# Mutations in a minibinder against a PIN domain-containing protein

The target is a PIN domain-containing protein from Cerasicoccaceae.

Target sequence: MVIVDTGPLAFLLLPGDMTDLAQRAYDKDPAWGSAPIWRSEFRNIVVRYVREGWVSVAAAEQILRAAEDKMHPRQYNIDSNAVLDLAVQTGLSAYQCEYLALAQDLNLPLVTTQNDLVKAAPKLAISLQDYLDGV

Starting minibinder: MSRFEELQNSPAASLVRFVLKKLRKRYGDEEIDKYLKDEGIDIKPDNNFDILKKLNSSFDIKEILK

Co-folded model of the target and the binder:
């Protein structure tokens, strides 16, 4: 199991040039866990793609169902003090620290597409490419 | 505010590159270079949705993404 933010999920399910990279990561470990805010963030991304005309409403409905199918069904509780402490230590947003707090709690890596996450928390976060390249 | 939309590896950036690759294959590099120049499009990490708006107004996106 690895922890992911919405970046790998968006690469996997939305149109773009990073779908094969995200599929390789899913094939390597299909047990993707995440912080509960992933649903709100992913819905926001999909709604924006619909509003901008890149995805139809019907396709968006299928994408949202596929996201629920790909993501581990367990709902995790995120400790508020852990989020606060990580945000103070790293300078990252509270939203970013939700994912870091979960990864830290479970002692699992956060696989992310956000370079600032990897730079600020290199002991917890790994880029999608480095995850695929191995240890 | 979402920081992942501002990053180099954002979903929007991935879509811009994907669409431009499809357009170059369909219309040729010279025509797409001229389009980008004429529209004043300079691809940067922080303007991807603005670029997507211009592409969506200029080309049949349903055909491109099929």
């Amino acid at each position: 199991m690895v922890i992911v933010d919405t970046g790998p999920l968006a690469f996997l399910l939305l149109p773009g040039d990073m779908t094969d990279l995200a599929q390789r990561a899913y094939d390597k470990d299909p047990a993707w866990g995440s912080a509960p805010i992933w649903r709100s963030e992913f819905r926001n991304i999909v709604v924006r793609y619909v509003r901008e005309g890149w995805v139809s409403v019907a396709a968006a409905e299928q994408i949202l169902r596929a996201a629920e199918d790909k993501m581990h069904p367990r709902q995790y509780n995120i400790d508020s003090n852990a989020v606060l402490d990580l945000a103070v230590q790293t300078g990252l947003s509270a939203y970013q620290c939700e994912y870091l707090a979960l990864a830290q709690d479970l002692n699992l890596p956060l696989v992310t597409t956000q370079n600032d996450l990897v730079k600020a928390a290199p002991k917890l976060a790994i880029s999608l490419q480095d995850y695929l390249d191995g240890v | 505010m979402s920081r992942f939309e501002e990053l180099q590896n954002s979903p929007a950036a991935s879509l811009v590159r994907f669409v431009l690759k499809k357009l170059r294959k369909r219309y040729g590099d010279e025509e797409i270079d001229k389009y980008l120049k004429d529209e004043g499009i300079d691809i940067k990490p922080d303007n991807n949705f603005d670029i997507l708006k211009k592409l969506n107004s200029s080309f049949d996106i349903k055909e491109i993404l099929k």

All structures and binding effects described here come from computation, not from experiment.

## 1. R17K

Binder Arg17, in helix 1, rests against Asp17 in a target loop and forms a salt bridge with it. The R17K variant underperforms in silico, so the starting sequence remains the working design. The variant's pose is too uncertain for contacts to be assigned. Lysine keeps the positive charge, which suggests that arginine's reach or broad guanidinium group also matters.

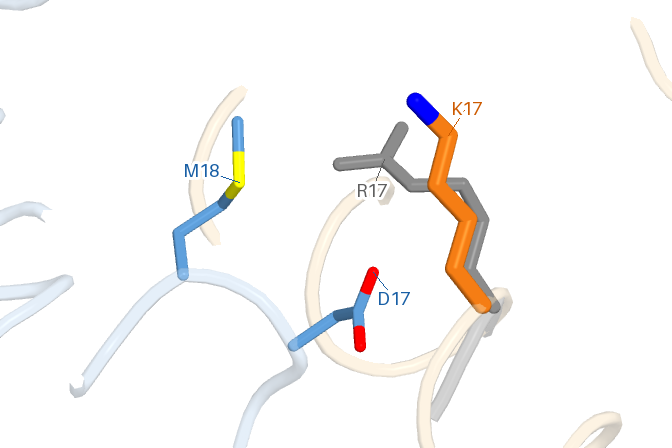
R17K near target Asp17 and Met18, with the old side chain in gray, the new one in orange and target residues in blue. These views use one predicted model apiece and draw its polar contacts as dashes; a bond that most other predictions lack is treated as absent in the text.

## 2. R3H

Binder Arg3, near the start of helix 1, has no consistent contact with the target. With histidine there, the variant scores about level with the working design and is not kept. His3 also stays clear of the target, which probably explains the tolerance. Binder Asn9 gains contact with target Thr113, including a hydrogen bond to its backbone, without evident benefit.

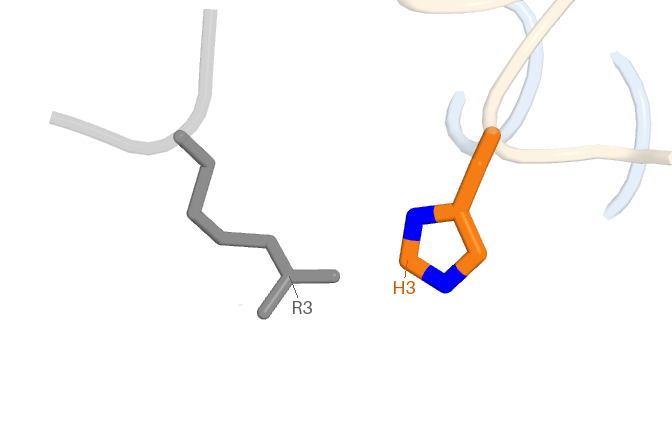
R3H, with the old binder laid onto the new pose and no target residue near enough to be drawn.

## 3. S10M

Binder Ser10, in helix 1, only grazes target Phe11. S10M is predicted to bind more tightly and becomes the working design.

Met10 lies against target Phe11 and Thr113, and its long nonpolar side chain likely covers surface that serine cannot reach. The pose also shifts. Binder Arg3 meets target Gln96 and Gln114, and binder Leu7 meets target Glu41. Binder Leu15 leaves target Tyr49, while binder Val19 and Leu55 leave target Trp54.

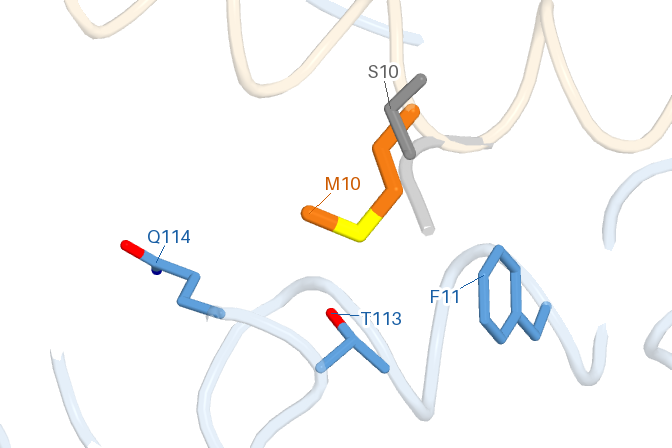
S10M with target Phe11, Thr113 and Gln114.

## 4. A12W

Binder Ala12, in helix 1, hydrogen-bonds to target Tyr49 through its backbone. Tryptophan at this position scores far below the working design and is dropped.

Trp12 touches target Arg48, Tyr49, Glu52 and Trp54, but the backbone bond disappears. Binder Gln8 loses its hydrogen bonds to target Asn44 and its contact with target Ile45, and binder Glu6 approaches the like-charged target Asp116. The bulky ring probably disturbs the seating of helix 1.

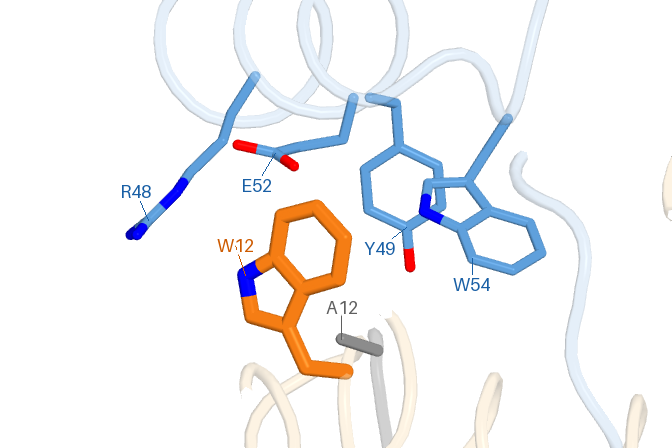
A12W with target Arg48, Tyr49, Glu52 and Trp54.

## 5. P11L

Binder Pro11, in helix 1, contacts target Ala10, Leu14 and Tyr49, with a backbone hydrogen bond to the tyrosine. The P11L variant is expected to be a stronger binder and is carried forward.

Leu11 sits against target Ala10, Phe11 and Ile45, a nonpolar patch that plausibly suits its size and shape. Binder Phe4 gains target Asn44 and Ile45, and binder Leu7 trades target Glu41 for Thr6. The gain comes despite lost hydrogen bonds, including those of binder Arg3 to target Gln114 and binder Gln8 to the target Asn44 backbone.

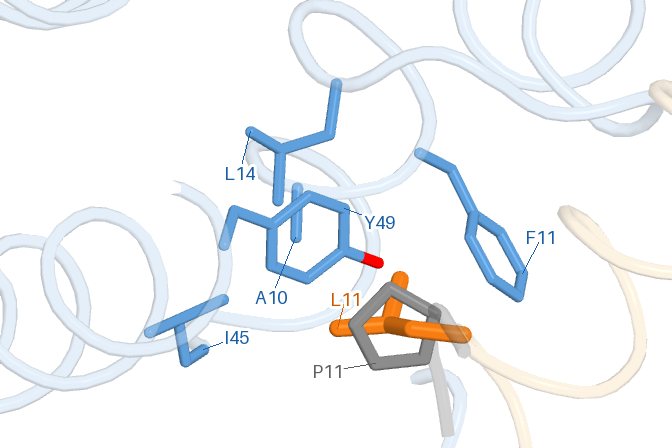
P11L with target Ala10, Phe11, Leu14, Ile45 and Tyr49.

## 6. F4M

Binder Phe4, in helix 1, leans on Glu41, Asn44 and Ile45 of a target helix. F4M outperforms the working design in silico and replaces it.

Met4 keeps target Glu41 and Ile45. Binder Leu7 now reaches Ile45 too, and binder Arg3 meets target Tyr99, although binder Ser14 loses its backbone-to-backbone hydrogen bond with target Asp17. Flexible methionine may fit this partly polar surface better than a rigid ring, leaving room for Leu7.

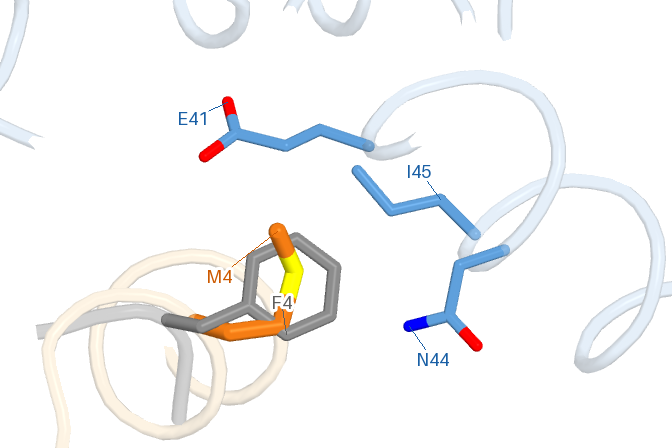
F4M with target Glu41, Asn44 and Ile45.

## 7. R3S/E6K/F49I/I64V

In binder helix 1, Arg3 forms salt bridges with target Asp5 and Glu41 and touches Gln96 and Tyr99, while Glu6 brushes target Gln114. Binder Phe49, in helix 3, contacts target Arg48 and Trp54, and binder Ile64, in helix 4, has no lasting target contact. The combined variant scores above the working design, and all four mutations are adopted.

Binder Lys6 forms a salt bridge with target Asp116. Binder Ser3 keeps only target Gln96, binder Ile49 keeps only target Arg48, and Val64 stays off the interface. Binder Ser14 regains its backbone bond with target Asp17. Reversing the charge near an aspartate is a plausible benefit, but no single mutation can be credited.

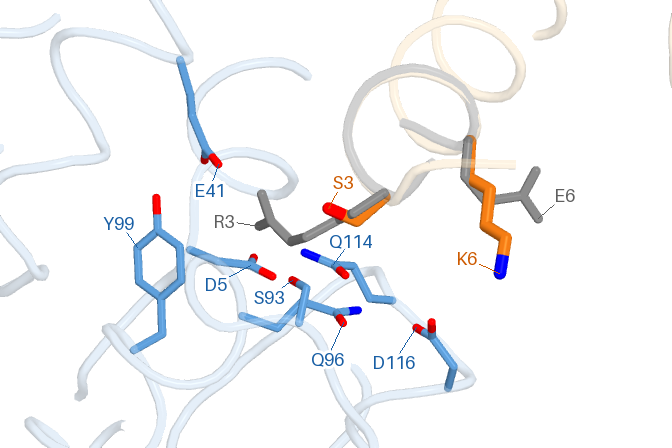
R3S and E6K with target Asp5, Glu41, Ser93, Gln96, Tyr99, Gln114 and Asp116.

## 8. K53R

Binder Lys53, in helix 3, makes glancing contact with target Glu52. Predicted binding is essentially unchanged by K53R, and lysine stays. Arg53 forms a salt bridge with target Glu52 but also comes close to the positive target Arg48, so attraction and repulsion may cancel.

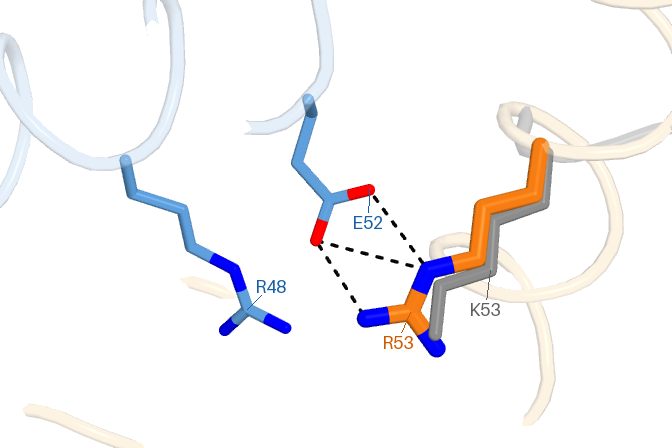
K53R with target Arg48 and Glu52.

## 9. L15I

Binder Leu15, in helix 1, nestles against target Pro15 and Trp54. The L15I variant is predicted to bind much more weakly and is set aside.

Ile15 loses both partners and touches target Tyr49 instead. Binder Leu7 loses target Gly7, and binder Lys53 pairs with target Glu52 while nearing Arg48. The two side chains are isomers, so shape is the likely cause: isoleucine branches closer to the backbone and apparently cannot fill the same space.

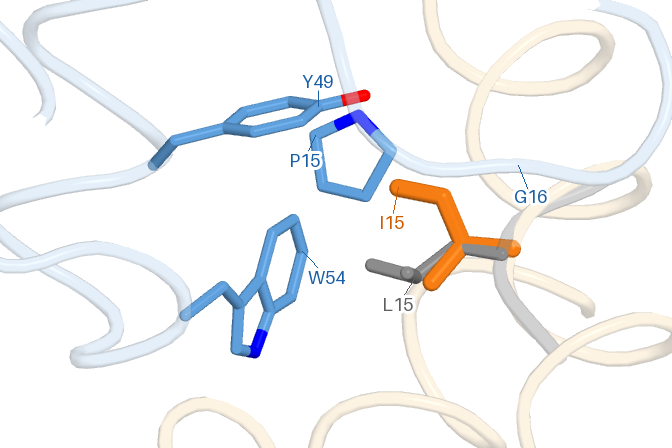
L15I with target Pro15, Gly16, Tyr49 and Trp54.

## 10. L52F

Binder Leu52, in helix 3, lies against target Trp54. Phenylalanine here underperforms by a wide margin in silico, and leucine is retained.

Phe52 still touches target Trp54, as binder Ile49 now does, but binder Ile61 loses it. The hydrogen bonds from binder Asn56 and Lys62 to the backbones of target Glu52 and Gly53, respectively, also vanish. The larger ring probably crowds the site and holds helices 3 and 4 away from this part of the target.

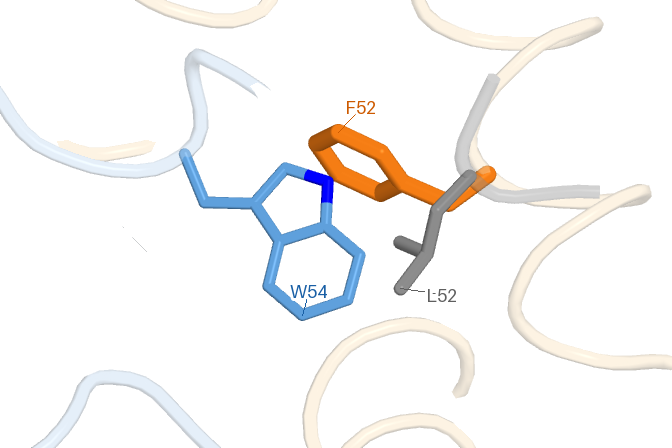
L52F with target Trp54.

## 11. L11F/R17L/F18Y/K53E

Binder Leu11 contacts target Ala10, Phe11 and Ile45, and binder Arg17 has its salt bridge with target Asp17. Binder Phe18 covers target Gly16 and Asp17, and binder Lys53 skims target Glu52. The variant is expected to be a far weaker binder and is not adopted.

Binder Phe11 adds target Gly7 and Tyr49, while binder Leu7 leaves target Thr6, Gly7 and Ile45 for Gln114. Binder Leu17 touches target Asp17 without a salt bridge, binder Tyr18 adds target Pro15, and binder Glu53 is out of contact. The displaced Leu7 and the lost charge pair are both plausible costs, but this variant cannot separate them.

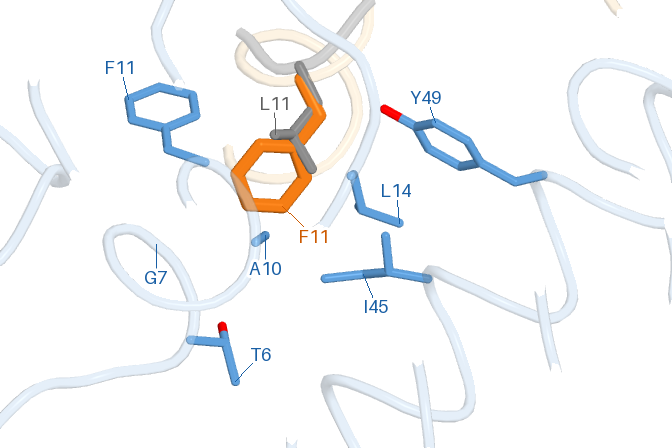
L11F with target Thr6, Gly7, Ala10, Phe11, Leu14, Ile45 and Tyr49.

## 12. I61T

Binder Ile61, in helix 4, rests on target Trp54. I61T scores well below the working design, which stays as it is.

Thr61 makes no stable target contact. Binder Lys62 also loses target Trp54, and both it and binder Asn56 lose their hydrogen bonds to the target backbone. A smaller, polar side chain likely fails to hold helix 4 against the indole ring, loosening the nearby bonds.

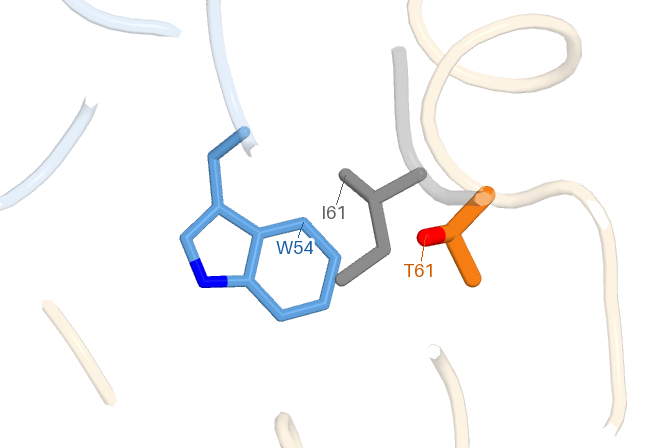
I61T with target Trp54.

## 13. L11F

Binder Leu11, on the patch formed by target Ala10, Phe11 and Ile45, now becomes phenylalanine with no other mutation. This variant is predicted to bind more weakly, and Leu11 is kept.

The new ring retains the patch and extends to target Gly7. As in variant 11, binder Leu7 gives up target Thr6, Gly7 and Ile45 for Gln114, suggesting that the ring intrudes on its space. The decline is smaller than in that variant, so the other mutations there probably add to the cost.

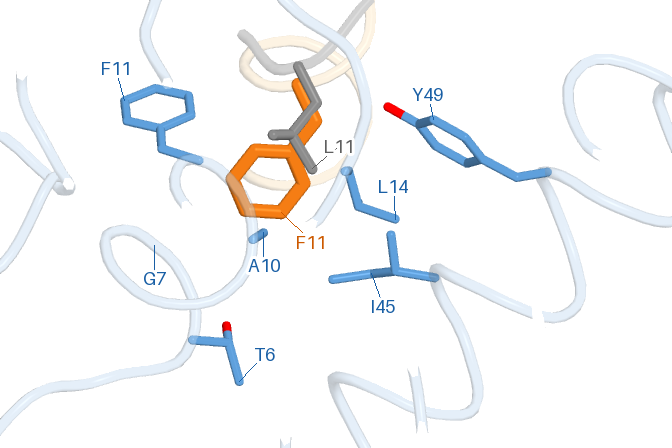
L11F as a single mutation, with target Thr6, Gly7, Ala10, Phe11, Leu14, Ile45 and Tyr49.

## 14. M4V/L15M/R17Q/I61V

Binder Met4 contacts target Glu41 and Ile45, and binder Leu15 contacts target Pro15 and Trp54. Binder Arg17 pairs with target Asp17, and binder Ile61 touches target Trp54. Together the mutations underperform severely in silico, and none is carried forward.

Binder Val4 only brushes target Asn44, binder Met15 swaps target Pro15 for Tyr49, and binder Gln17 cannot form the salt bridge. Binder Val61 keeps target Trp54, but binder Lys62 loses its bond to the target Gly53 backbone. Binder Ser14 also drops a hydrogen bond to target Asp17 and gains one to the Met18 backbone. Several losses may add up, with unknown individual shares.

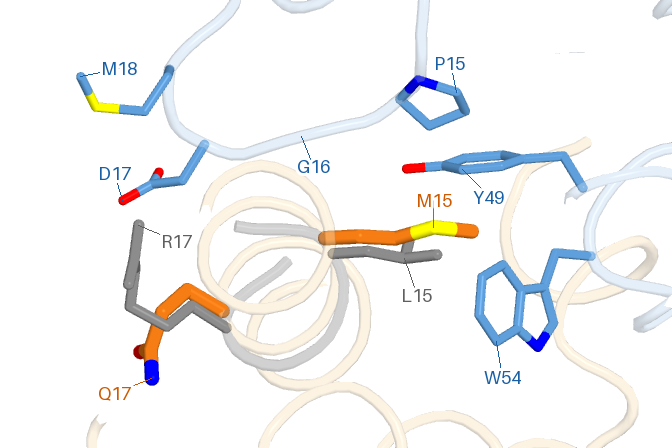
L15M and R17Q with target Pro15, Gly16, Asp17, Met18, Tyr49 and Trp54.

## 15. Q8Y/L15W/I49D/I61L

Binder Gln8 hydrogen-bonds to target Arg48, which binder Ile49 also touches. Binder Leu15 and Ile61 both meet target Trp54, and Leu15 also meets target Pro15. The variant scores far below the working design and is discarded.

Binder Tyr8 lies against target Arg48 and Tyr49 without the hydrogen bond, and binder Trp15 adds target Tyr49. Binder Asp49 sits near the like-charged target Glu52, binder Leu61 loses contact, and binder Asn56 and Lys62 lose their bonds to the target backbone. Repulsion and a disrupted Trp54 site may outweigh a new salt bridge from binder Glu5 to target Arg48, though no mutation is isolated.

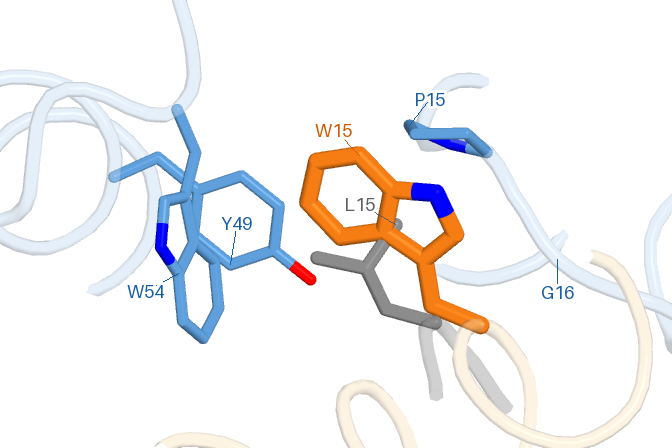
L15W with target Pro15, Gly16, Tyr49 and Trp54.

## 16. F18H

Binder Phe18, in helix 1, lies over Gly16 and Asp17 in a target loop. F18H scores about the same as the working design, which is unchanged. His18 touches the same residues, suggesting that this surface does not demand a strongly hydrophobic partner.

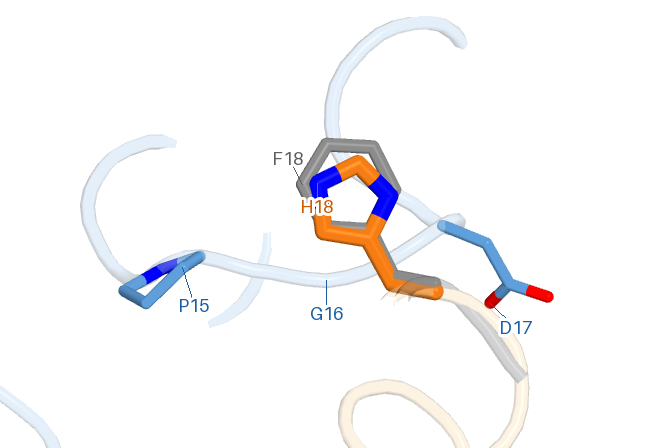
F18H with target Pro15, Gly16 and Asp17.

## 17. N56A

Binder Asn56, in helix 3, hydrogen-bonds to the backbone of target Glu52. The alanine variant is expected to be a weaker binder and is not kept. Ala56 has no side-chain group for this bond and falls out of contact, while binder Lys62 stops resting against target Gly53 and Trp54. The asparagine probably helps fix this edge of the interface.

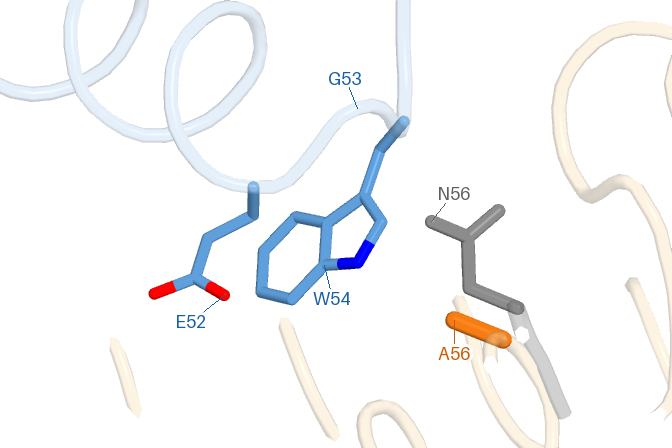
N56A with target Glu52, Gly53 and Trp54.

## 18. L7F

Binder Leu7, in helix 1, contacts target Thr6, Gly7 and Ile45. L7F underperforms in silico, so leucine remains. Phe7 keeps the same partners, but binder Met4 loses target Ile45, and the salt bridge from binder Lys6 to target Asp116 breaks. The extra bulk likely nudges the start of helix 1 out of place.

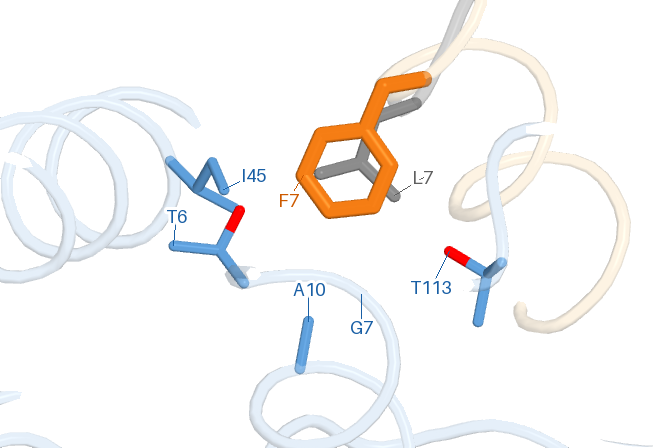
L7F with target Thr6, Gly7, Ala10, Ile45 and Thr113.

## 19. F18L

Binder Phe18, which covers target Gly16 and Asp17, here becomes leucine. The variant is predicted to bind about as tightly as the working design and is not adopted. Leu18 contacts target Pro15 and Gly16, and binder Ser14 gains a hydrogen bond to the target Met18 backbone. Together with F18H, this suggests a permissive position that needs no aromatic ring.

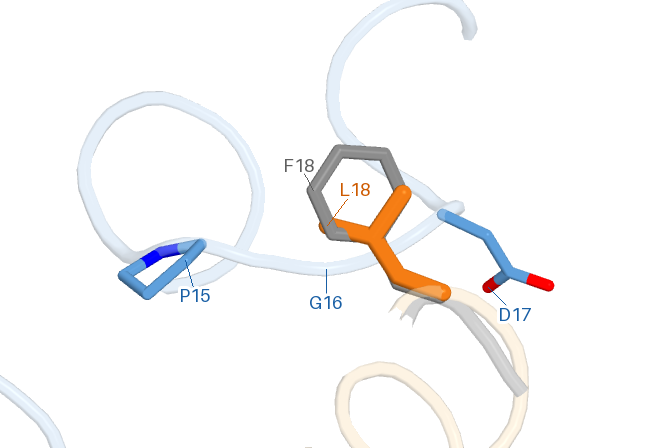
F18L with target Pro15, Gly16 and Asp17.

## The final design

The best design is variant 7, which carries R3S/F4M/E6K/S10M/P11L/F49I/I64V. It is predicted to bind much more tightly than the starting minibinder, and its interface is modelled with confidence.

Final sequence: MSSMEKLQNMLAASLVRFVLKKLRKRYGDEEIDKYLKDEGIDIKPDNNIDILKKLNSSFDIKEVLK

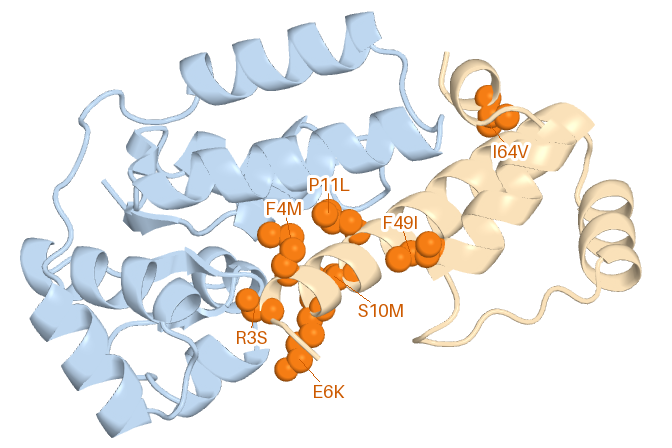
The whole final complex, with the target in pale blue, the binder in pale orange and side chains that differ from the start as orange spheres.

## What the predictions favor for this target

The predictions favor medium-sized nonpolar side chains along binder helix 1. Met4, Leu7, Met10 and Leu11 together cover target Thr6, Gly7, Ala10, Phe11, Glu41, Ile45 and Thr113. Phenylalanine fares less well at binder positions 4, 7 and 11, and position 12 prefers alanine to tryptophan.

Target Trp54 is the other nonpolar anchor, and it appears to need a precise fit from binder Leu15, Leu52 and Ile61. Isoleucine at 15, phenylalanine at 52 and threonine at 61 each bring a large predicted loss.

Polar contacts frame these patches. The models favor binder Arg17, alongside Ser14, at target Asp17, and binder Asn56 and Lys62 at the backbone of target Glu52 and Gly53. Binder Lys6 pairs with target Asp116, although its own contribution is not isolated. Binder position 18 accepts histidine or leucine, and position 53 accepts arginine.

The changes to avoid are bulk that displaces neighboring contacts, altered shape or added polarity against target Trp54, and removal of binder Arg17 or Asn56. Like charges near target Glu52 or Asp116 are also suspect, though they appear only alongside other disruptions.